The target is the DNA specificity domain-containing protein of a type I restriction modification system from an Acidimicrobiaceae bacterium. The site combines helix, strand and loop residues, and the binder is a nanobody, numbered sequentially along its chain rather than by an antibody scheme.

Target sequence: MTLLKEFVDIRPGLAMAGRGAGAQPGDWMVRVVDSADIVDDRLHMDGLRNVLIRQSVRTAAHLLEPWDILVTARSPSVKVALVPPGASRTVASTTLLVVRTADAGTGLAHFLWYYLTSSHGRAEVAARYTTTTIPTLSARALGEVPVVVPPPRDLPRFADLVEASTASRDAALEAVHARHDVVRDSVISAIAATDREVG

Starting nanobody: QVQLQESGGGLVQSGGSLRLSCAASRNISSLNGVGWYRQAPGNQRELVASINRYDITYYVDSVKGRFTISRDIAENTVYLQMNSLNPEDTAVYYCKGQVLRDGRLGSYWGKGTQVTVSS

Predicted complex (target, then binder):
Amino acid sequence: MTLLKEFVDIRPGLAMAGRGAGAQPGDWMVRVVDSADIVDDRLHMDGLRNVLIRQSVRTAAHLLEPWDILVTARSPSVKVALVPPGASRTVASTTLLVVRTADAGTGLAHFLWYYLTSSHGRAEVAARYTTTTIPTLSARALGEVPVVVPPPRDLPRFADLVEASTASRDAALEAVHARHDVVRDSVISAIAATDREVG
Amino acid sequence: QVQLQESGGGLVQSGGSLRLSCAASRNISSLNGVGWYRQAPGNQRELVASINRYDITYYVDSVKGRFTISRDIAENTVYLQMNSLNPEDTAVYYCKGQVLRDGRLGSYWGKGTQVTVSS
């Protein structure tokens, strides 16, 4: 049994202070991920807010990379998401911790996401929040989560399995939602048609 | 401390090939991973491919099947073989070495090498 901190770098999201009076040369327009943008342990890239920030070494160090893992830093719930490829000019807010492996995409991040979203892994994360009125999770506390990582040669296979399983789950959820919408709209249309005929 | 130096960039026609080299000043087997990144004008650096100390590789979708990352421990060098190049591959290519120690990633960047793909 090993600890999460042995495999990853964990840092809080970008603290954004101040307010822009307008664009300046060299400023970045960045997308910002808040904990609310994680739904069902999936990051929703559509509709992320944009913020104008000063370009600096510090700000650049906060840019998200493919397969970064985002974990909620403040309750009420443990949410965990992978950052997909193509998340250019995106940062996490201080509502999140950013978990990064040294070898992006080789399967370790996929395995860790799978573990942390499991019942057992989620319980281990939840146990590390403070017991104060506003429970919070520090990078240090998240690093203390116990993990069992498969041998490195098996990690690419897990990445393949996780991606396939996730795609299948997402497709099924979309189908369920679409079916519900169609049924609901059909029922309402039928009621509206009946009302006109009675009238 | 690790110093990285890229080479092998240049001008190539669409459909052509280039091989980039990233020479390290110290033993590359001590790095947790080495990645190739690229930066087109107006964009941030983006990951292209990576290889870890167990020779497990990763490629972004846009280069998968066309690019191959490898390393030669005896030469302290990481390579990026780039085949079937197209103009969208035009960028400065950077090598990044990473060391994870005590829960912190140390990163070492090369200076970059220009790759230009003409029509």
């Amino acid at each position: 049994m090993t600890l999460l901190k042995e495999f990853v770098d964990i840092r809080p999201g970008l603290a954004m202070a101040g307010r822009g009076a307008g664009a300046q040369p060299g400023d970045w327009m960045v997308r910002v991920v808040d904990s609310a943008d994680i739904v069902d342990d999936r990051l929703h890239m559509d509709g992320l807010r944009n913020v104008l920030i000063r370009q600096s070494v510090r700000t650049a160090a906060h840019l998200l990379e493919p397969w970064d893992i985002l974990v909620t830093a403040r309750s009420p719930s443990v949410k965990v998401a992978l950052v997909p490829p193509g998340a250019s000019r995106t940062v996490a807010s201080t509502t999140l911790l950013v978990v990064r492996t040294a070898d992006a995409g080789t399967g370790l991040a996929h395995f860790l996401w799978y573990y942390l979203t499991s019942s057992h892994g989620r319980a281990e994360v939840a146990a590390r929040y403070t017991t104060t009125t506003i429970p919070t999770l520090s990078a240090r506390a998240l690093g203390e989560v116990p993990v069992v990582v498969p041998p490195p040669r098996d990690l690419p296979r897990f990445a393949d399995l996780v991606e396939a399983s996730t795609a299948s789950r997402d497709a099924a959820l979309e189908a369920v939602h679409a079916r519900h919408d169609v049924v609901r709209d059909s029922v309402i249309s039928a009621i509206a048609a009946t009302d006109r005929e009675v009238g | 401390q690790v110093q990285l130096q890229e080479s092998g960039g240049g001008l190539v026609q669409s459909g052509g090939s280039l091989r980039l080299s990233c020479a390290a000043s110290r033993n590359i087997s001590s790095l947790n991973g080495v990645g190739w990144y690229r930066q087109a004008p107006g964009n941030q650096r983006e990951l292209v491919a990576s290889i870890n100390r167990y020779d497990i590789t990763y490629y972004v979708d846009s280069v998968k099947g066309r690019f191959t990352i490898s390393r030669d421990i005896a030469e302290n060098t990481v390579y990026l073989q780039m085949n079937s190049l197209n103009p969208e591959d035009t960028a400065v290519y950077y090598c990044k070495g990473q060391v994870l120690r005590d829960g912190r990633l140390g990163s070492y960047w090369g200076k970059g090498t220009q790759v230009t793909v003409s029509s």

All structures and binding effects here are computed, and none has been measured. Each mutant is compared with the parent sequence, meaning the best design up to that point. Substitutions are always in the nanobody.

What happens when R53K in CDR2 is paired with Q98A in CDR3? R53 has no steady target contact, and Q98 grazes target A102. The pair is predicted to strengthen binding, and this mutant becomes the parent sequence. K53 stays free, while A98 packs against A102, although nanobody L105 loses its backbone hydrogen bond to target D9. A small methyl group may suit A102 better than a long amide, but the two effects are not separated.

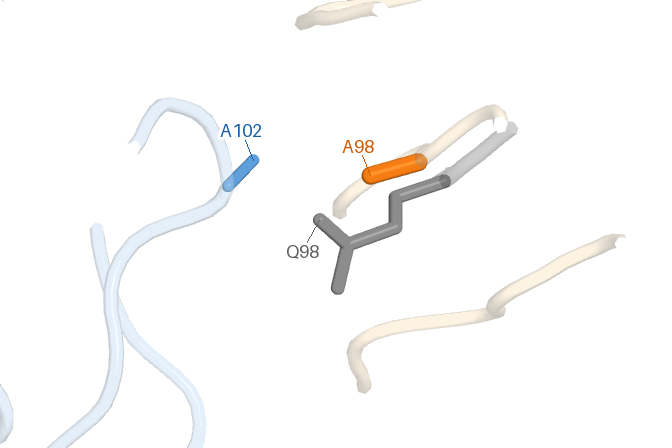
Q98A beside target A102, with the old side chain gray, the new one orange and target residues blue. Here and below, any dashes link polar atoms that lie close in one sampled model; a bond that most other predictions lack is treated as absent in the text.

How does CDR2 respond to S50R and Y54K? S50 hydrogen-bonds to the backbone of target A104, and Y54 rests on target P152. The complex is predicted to be greatly destabilized, and no reliable pose emerges. Arginine may be too long to replace a serine so close to the target backbone, though Y54K could contribute.

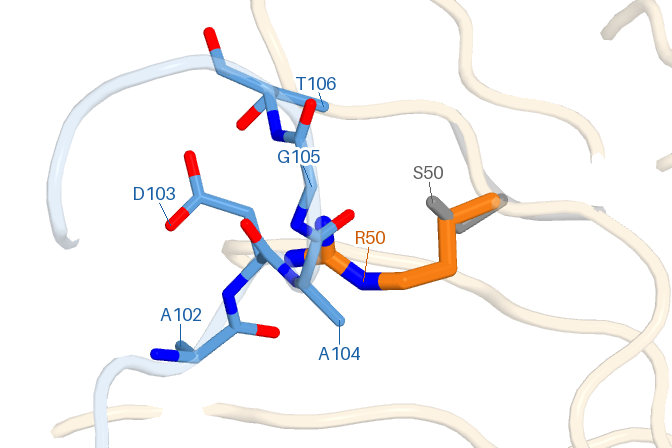
S50R superimposed on the parent pose, near target A102 through T106.

What about A98G with L105I, both in CDR3? A98 packs against target A102, and L105 against target D9, R100 and A102. Predicted binding is essentially unchanged, so the parent sequence stays. I105 adds target T101 and a backbone hydrogen bond to D9, while nanobody R104 gains a salt bridge to D9 and a hydrogen bond to the backbone of target I10. G98 only brushes A102, so gains and losses may cancel.

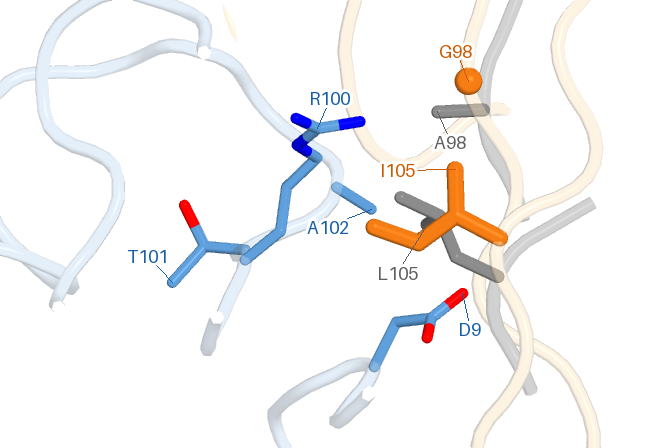
L105I and A98G with target D9, R100, T101 and A102.

Where do N32R in CDR1 and Y54N in CDR2 lead? N32 lies against target A102, and Y54 against target P152. Together they are predicted to weaken binding severely, leaving no dependable pose. Arginine may crowd the A102 loop, but either substitution could be responsible.

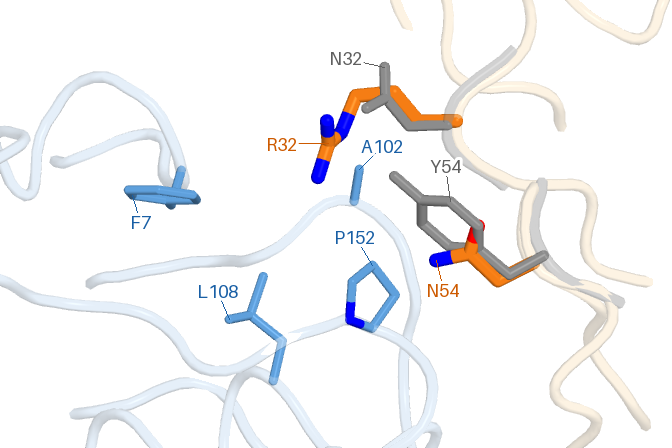
N32R and Y54N overlaid on the parent pose, with target F7, A102, L108 and P152.

What do two lysines, G103K and L105K, do in CDR3? G103 skims target K5, V8, D9 and I10, while L105 packs on target D9, R100 and A102. This mutant is predicted to destabilize the complex. K103 finds no steady partner, and K105 merely grazes target V8 and D9. Nanobody Y37 gains a hydrogen bond to target E65, but nanobody N32 leaves A102 and nanobody K96 nears the like-charged target R100. Lost nonpolar packing and a shifted pose probably outweigh the gain.

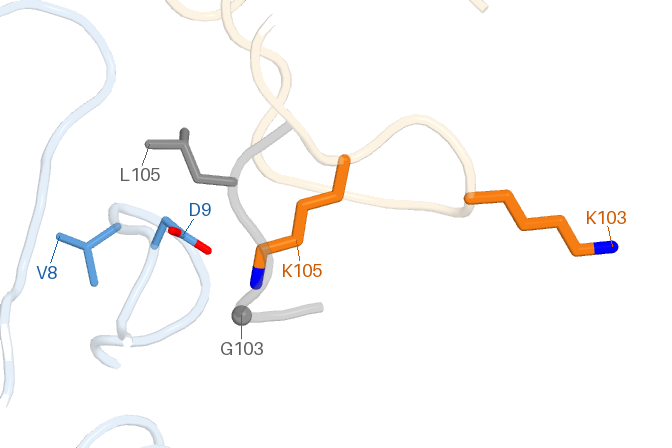
L105K and G103K near target V8 and D9, with the old binder overlaid on the new pose.

How do L100W and R104L fare in the same loop? L100 nestles against target F7 and V8, and R104 lightly touches target D9. Binding is predicted to weaken sharply, with no trustworthy pose. Tryptophan may overfill the space, and leucine cannot pair with an acidic aspartate; either could matter.

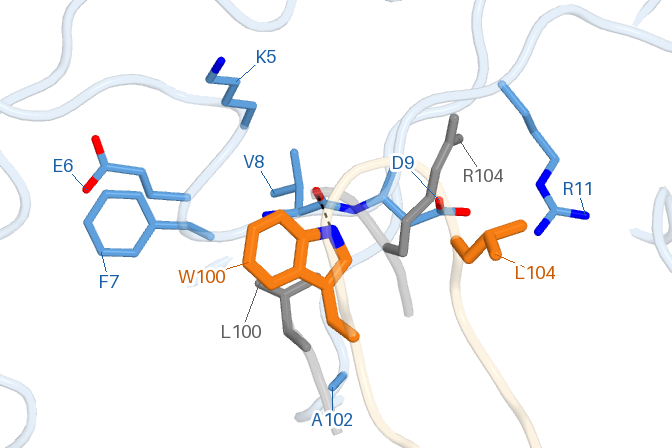
L100W and R104L with target K5 through D9, R11 and A102.

And G103I on its own? The CDR3 glycine passes close to target K5, V8, D9 and I10. This single substitution is predicted to destabilize the complex greatly, and no pose can be assigned with confidence. The loop probably needs glycine's small size or its backbone freedom here.

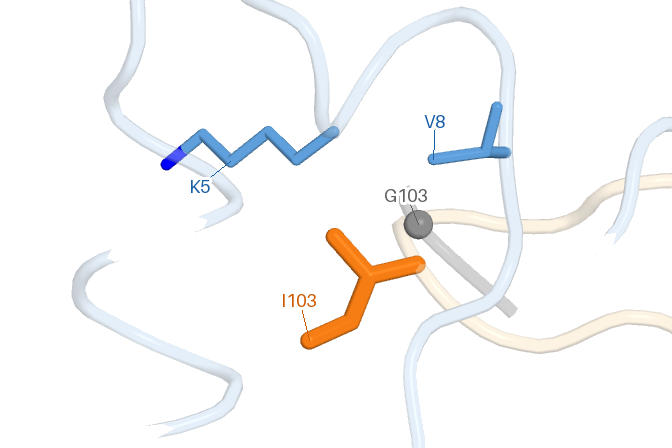
G103I beside target K5 and V8.

What follows from N32V with G103D? N32 contacts target A102, and G103 skirts target K5 and V8 through I10. A large weakening of binding is predicted, without a credible pose. That fits a need for glycine at 103, and aspartate might also repel D9, though N32V may share the blame.

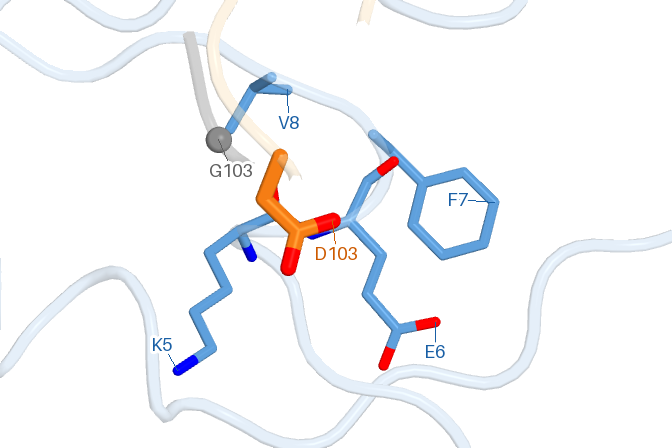
G103D placed on the parent pose, near target K5 through V8.

How does S50R behave alongside R104P? S50 bonds to the backbone of target A104, and R104 brushes target D9. The pair is predicted to destabilize the complex severely, and the pose is unresolved. Both S50R mutants share this result, which casts suspicion on the arginine, but proline could also distort CDR3.

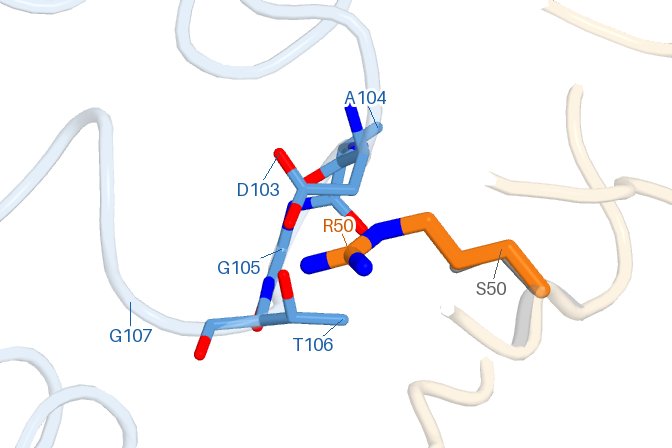
S50R superimposed on the parent pose, near target D103 through G107.

What does I56A do to CDR2? I56 packs against target T106, P152 and P156. The substitution is predicted to leave binding about the same, and the parent sequence is retained. A56 keeps only light contact with T106 and P156, so the isoleucine's packing apparently contributes little.

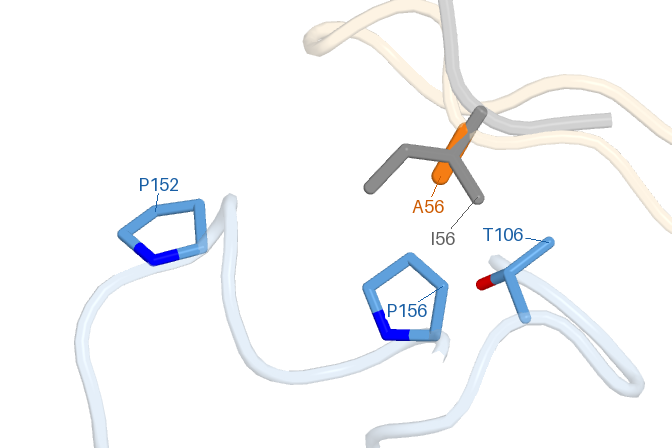
I56A with target T106, P152 and P156.

What comes of G33Y in CDR1 with Y54M in CDR2? G33 grazes target A102, and Y54 lies on target P152. The mutant is predicted to weaken binding greatly. Yet Y33 packs against target A102, D103 and A104, and M54 still meets P152. The contacts do not explain the loss, though a large ring may strain the fit against this loop.

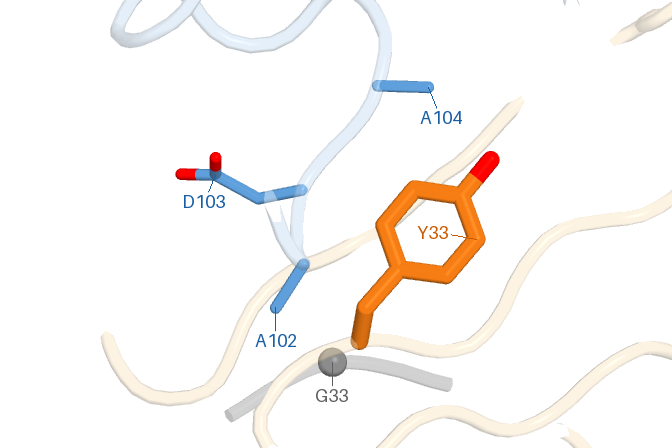
G33Y beside target A102, D103 and A104.

How does L100M compare with the parent sequence? In CDR3, L100 sits against target F7 and V8. No appreciable change in stability is predicted, so leucine stays. M100 keeps that packing and also reaches target T101, suggesting that either medium-sized nonpolar side chain serves.

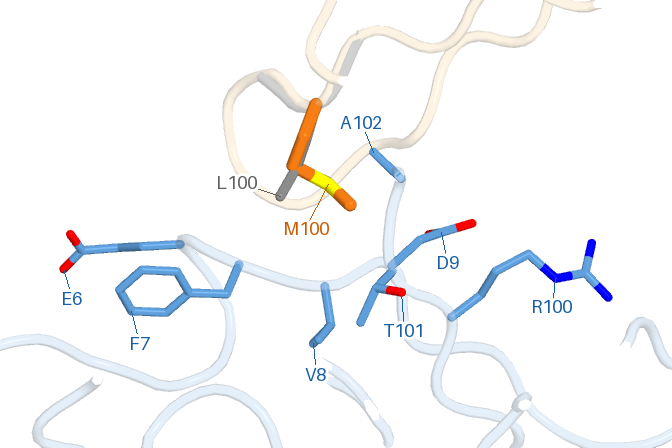
L100M with target E6 through D9 and R100 through A102.

What if N32Q and L105Q bring in two glutamines? N32 touches target A102, as does L105, which also packs on target D9 and R100. The complex is predicted to be much less stable, with no convincing pose. As with lysine, a polar group at 105 may spoil the packing, but N32Q is an equally possible cause.

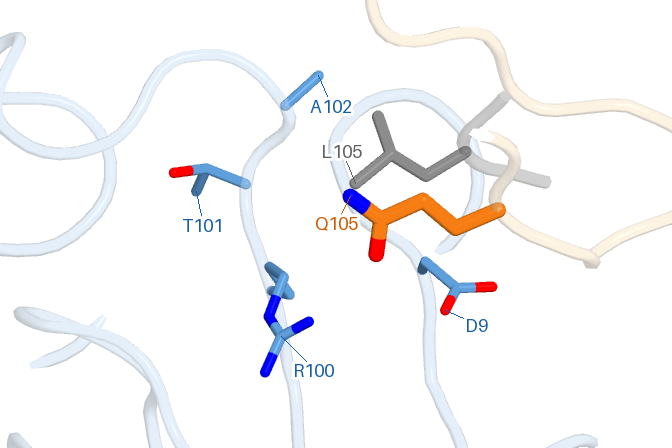
L105Q with target D9, R100, T101 and A102.

What is the effect of Y54D and Y58F in CDR2? Y54 meets target P152, and Y58 packs against target W67 and G105. Predicted binding holds roughly level, and the parent sequence stands. D54 and F58 keep the same partners, so neither the ring at 54 nor the hydroxyl at 58 seems essential. This shifts suspicion toward the partner substitutions in the earlier Y54 mutants.

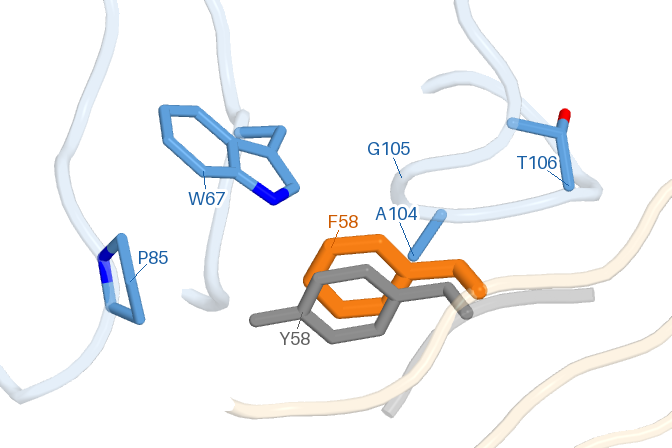
Y58F with target W67, P85 and A104 through T106.

What does L105I do by itself? L105 packs against target D9, R100 and A102. The substitution is predicted to stabilize the complex and enters the parent sequence. I105 adds packing on target T101 and a backbone hydrogen bond to D9, while nanobody N52 picks up target T106. Isoleucine's branching favors an extended backbone, which may help it pair with the strand at D9. The comparison also suggests that A98G offset this benefit earlier.

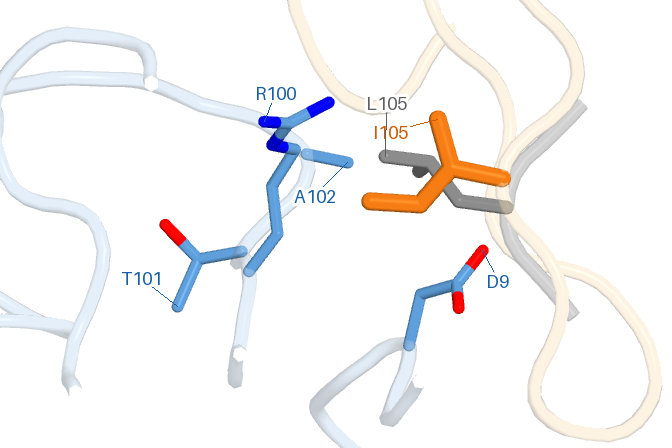
L105I with target D9, R100, T101 and A102.

How about G33A in CDR1 with G106T in CDR3? G33 now grazes target A102 and D103, while G106 has no steady contact. Binding is predicted to strengthen, and both substitutions join the parent sequence. A33 packs against D103, nanobody T106 stays clear of the target, and nanobody A98 loses its packing on A102. A methyl may fill a gap too small for tyrosine, or replacing glycines may steady the loops; neither substitution is isolated.

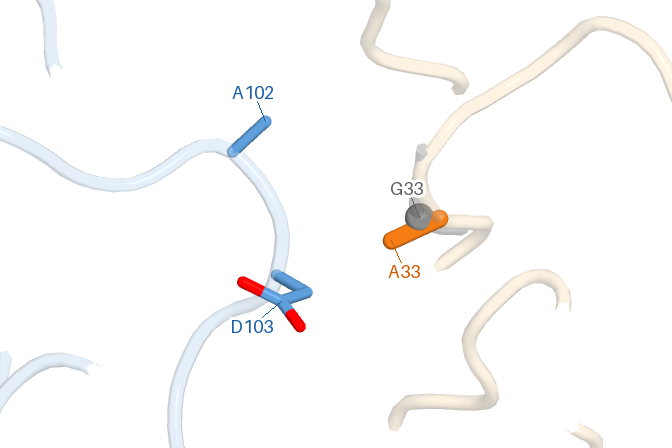
G33A beside target A102 and D103.

What results from N32I with R104F? N32 packs on target A102. In the current parent sequence, R104 forms a salt bridge with target D9 and hydrogen-bonds to the backbone of target I10, close to the like-charged target R11. The pair is predicted to destabilize the complex greatly, leaving the pose uncertain. Phenylalanine cannot make arginine's polar interactions, and N32I may add to the cost.

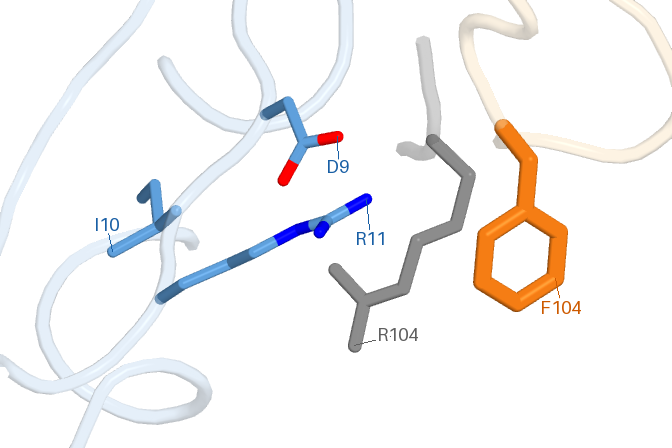
R104F overlaid on the parent pose, with target D9, I10 and R11.

What happens with N32L and I56G? N32 rests on target A102, and I56 on target T106, P152 and P156. This mutant is predicted to weaken binding markedly. L32 still packs on A102, while G56 only brushes T106 and P156. Nanobody N52 trades its hydrogen bond and packing with target D103 for a hydrogen bond to T106, and nanobody R104 loses its bond to target I10. Since alanine was tolerated at 56, the leucine or glycine's extra flexibility may be unsettling the fit.

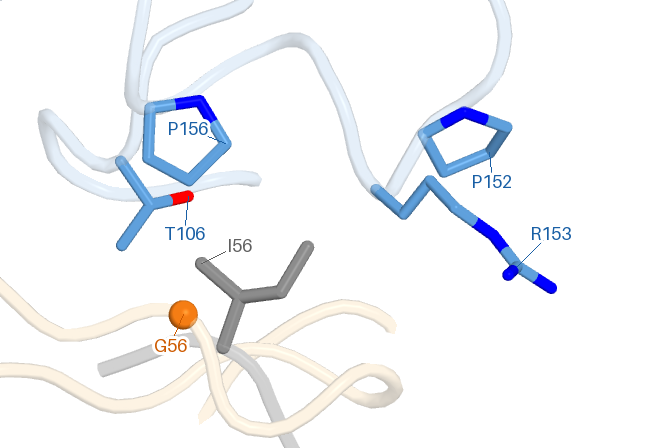
I56G with target T106, P152, R153 and P156.

The best design overall carries G33A, R53K, Q98A, L105I and G106T. It is predicted to bind far more strongly than the starting nanobody, with a confidently modelled interface.

Final nanobody: QVQLQESGGGLVQSGGSLRLSCAASRNISSLNAVGWYRQAPGNQRELVASINKYDITYYVDSVKGRFTISRDIAENTVYLQMNSLNPEDTAVYYCKGAVLRDGRITSYWGKGTQVTVSS

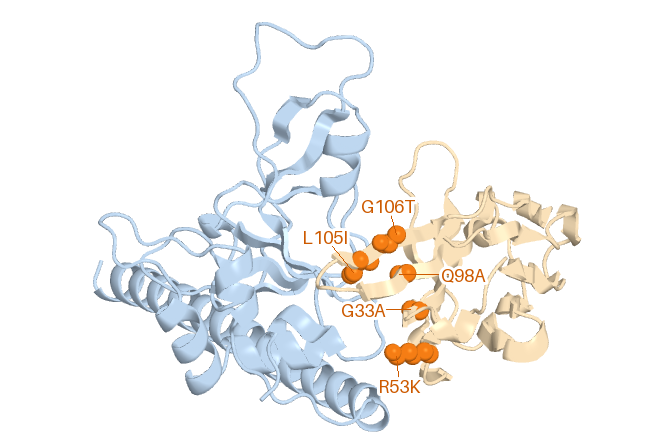
The final complex, with the target pale blue, the nanobody pale orange and side chains that differ from the start as orange spheres.

For this target, the predictions favor a close fit along the strand at D9 and the stretch from R100 to T106. In CDR3, they favor isoleucine at 105, glycine at 103, arginine at 104 facing target D9, and leucine or methionine at 100 against target F7 and V8. Around target A102 through A104, they favor alanine at nanobody positions 33 and 98 and the small polar N32 and S50, although these were only changed in pairs.

Nanobody Y58 can be either tyrosine or phenylalanine against target W67, while position 54 tolerates aspartate and 56 tolerates alanine. The model also has nanobody N52 bonding to target D103, K96 pairing with target E65, and framework Q44 and L47 meeting target S88–R89 and W67 respectively, all untested by substitution.

The clearest thing to avoid is replacing nanobody G103. With less certainty, the predictions also discourage changing N32 or R104, adding bulk at 33, 50 or 100, and placing a polar side chain at 105.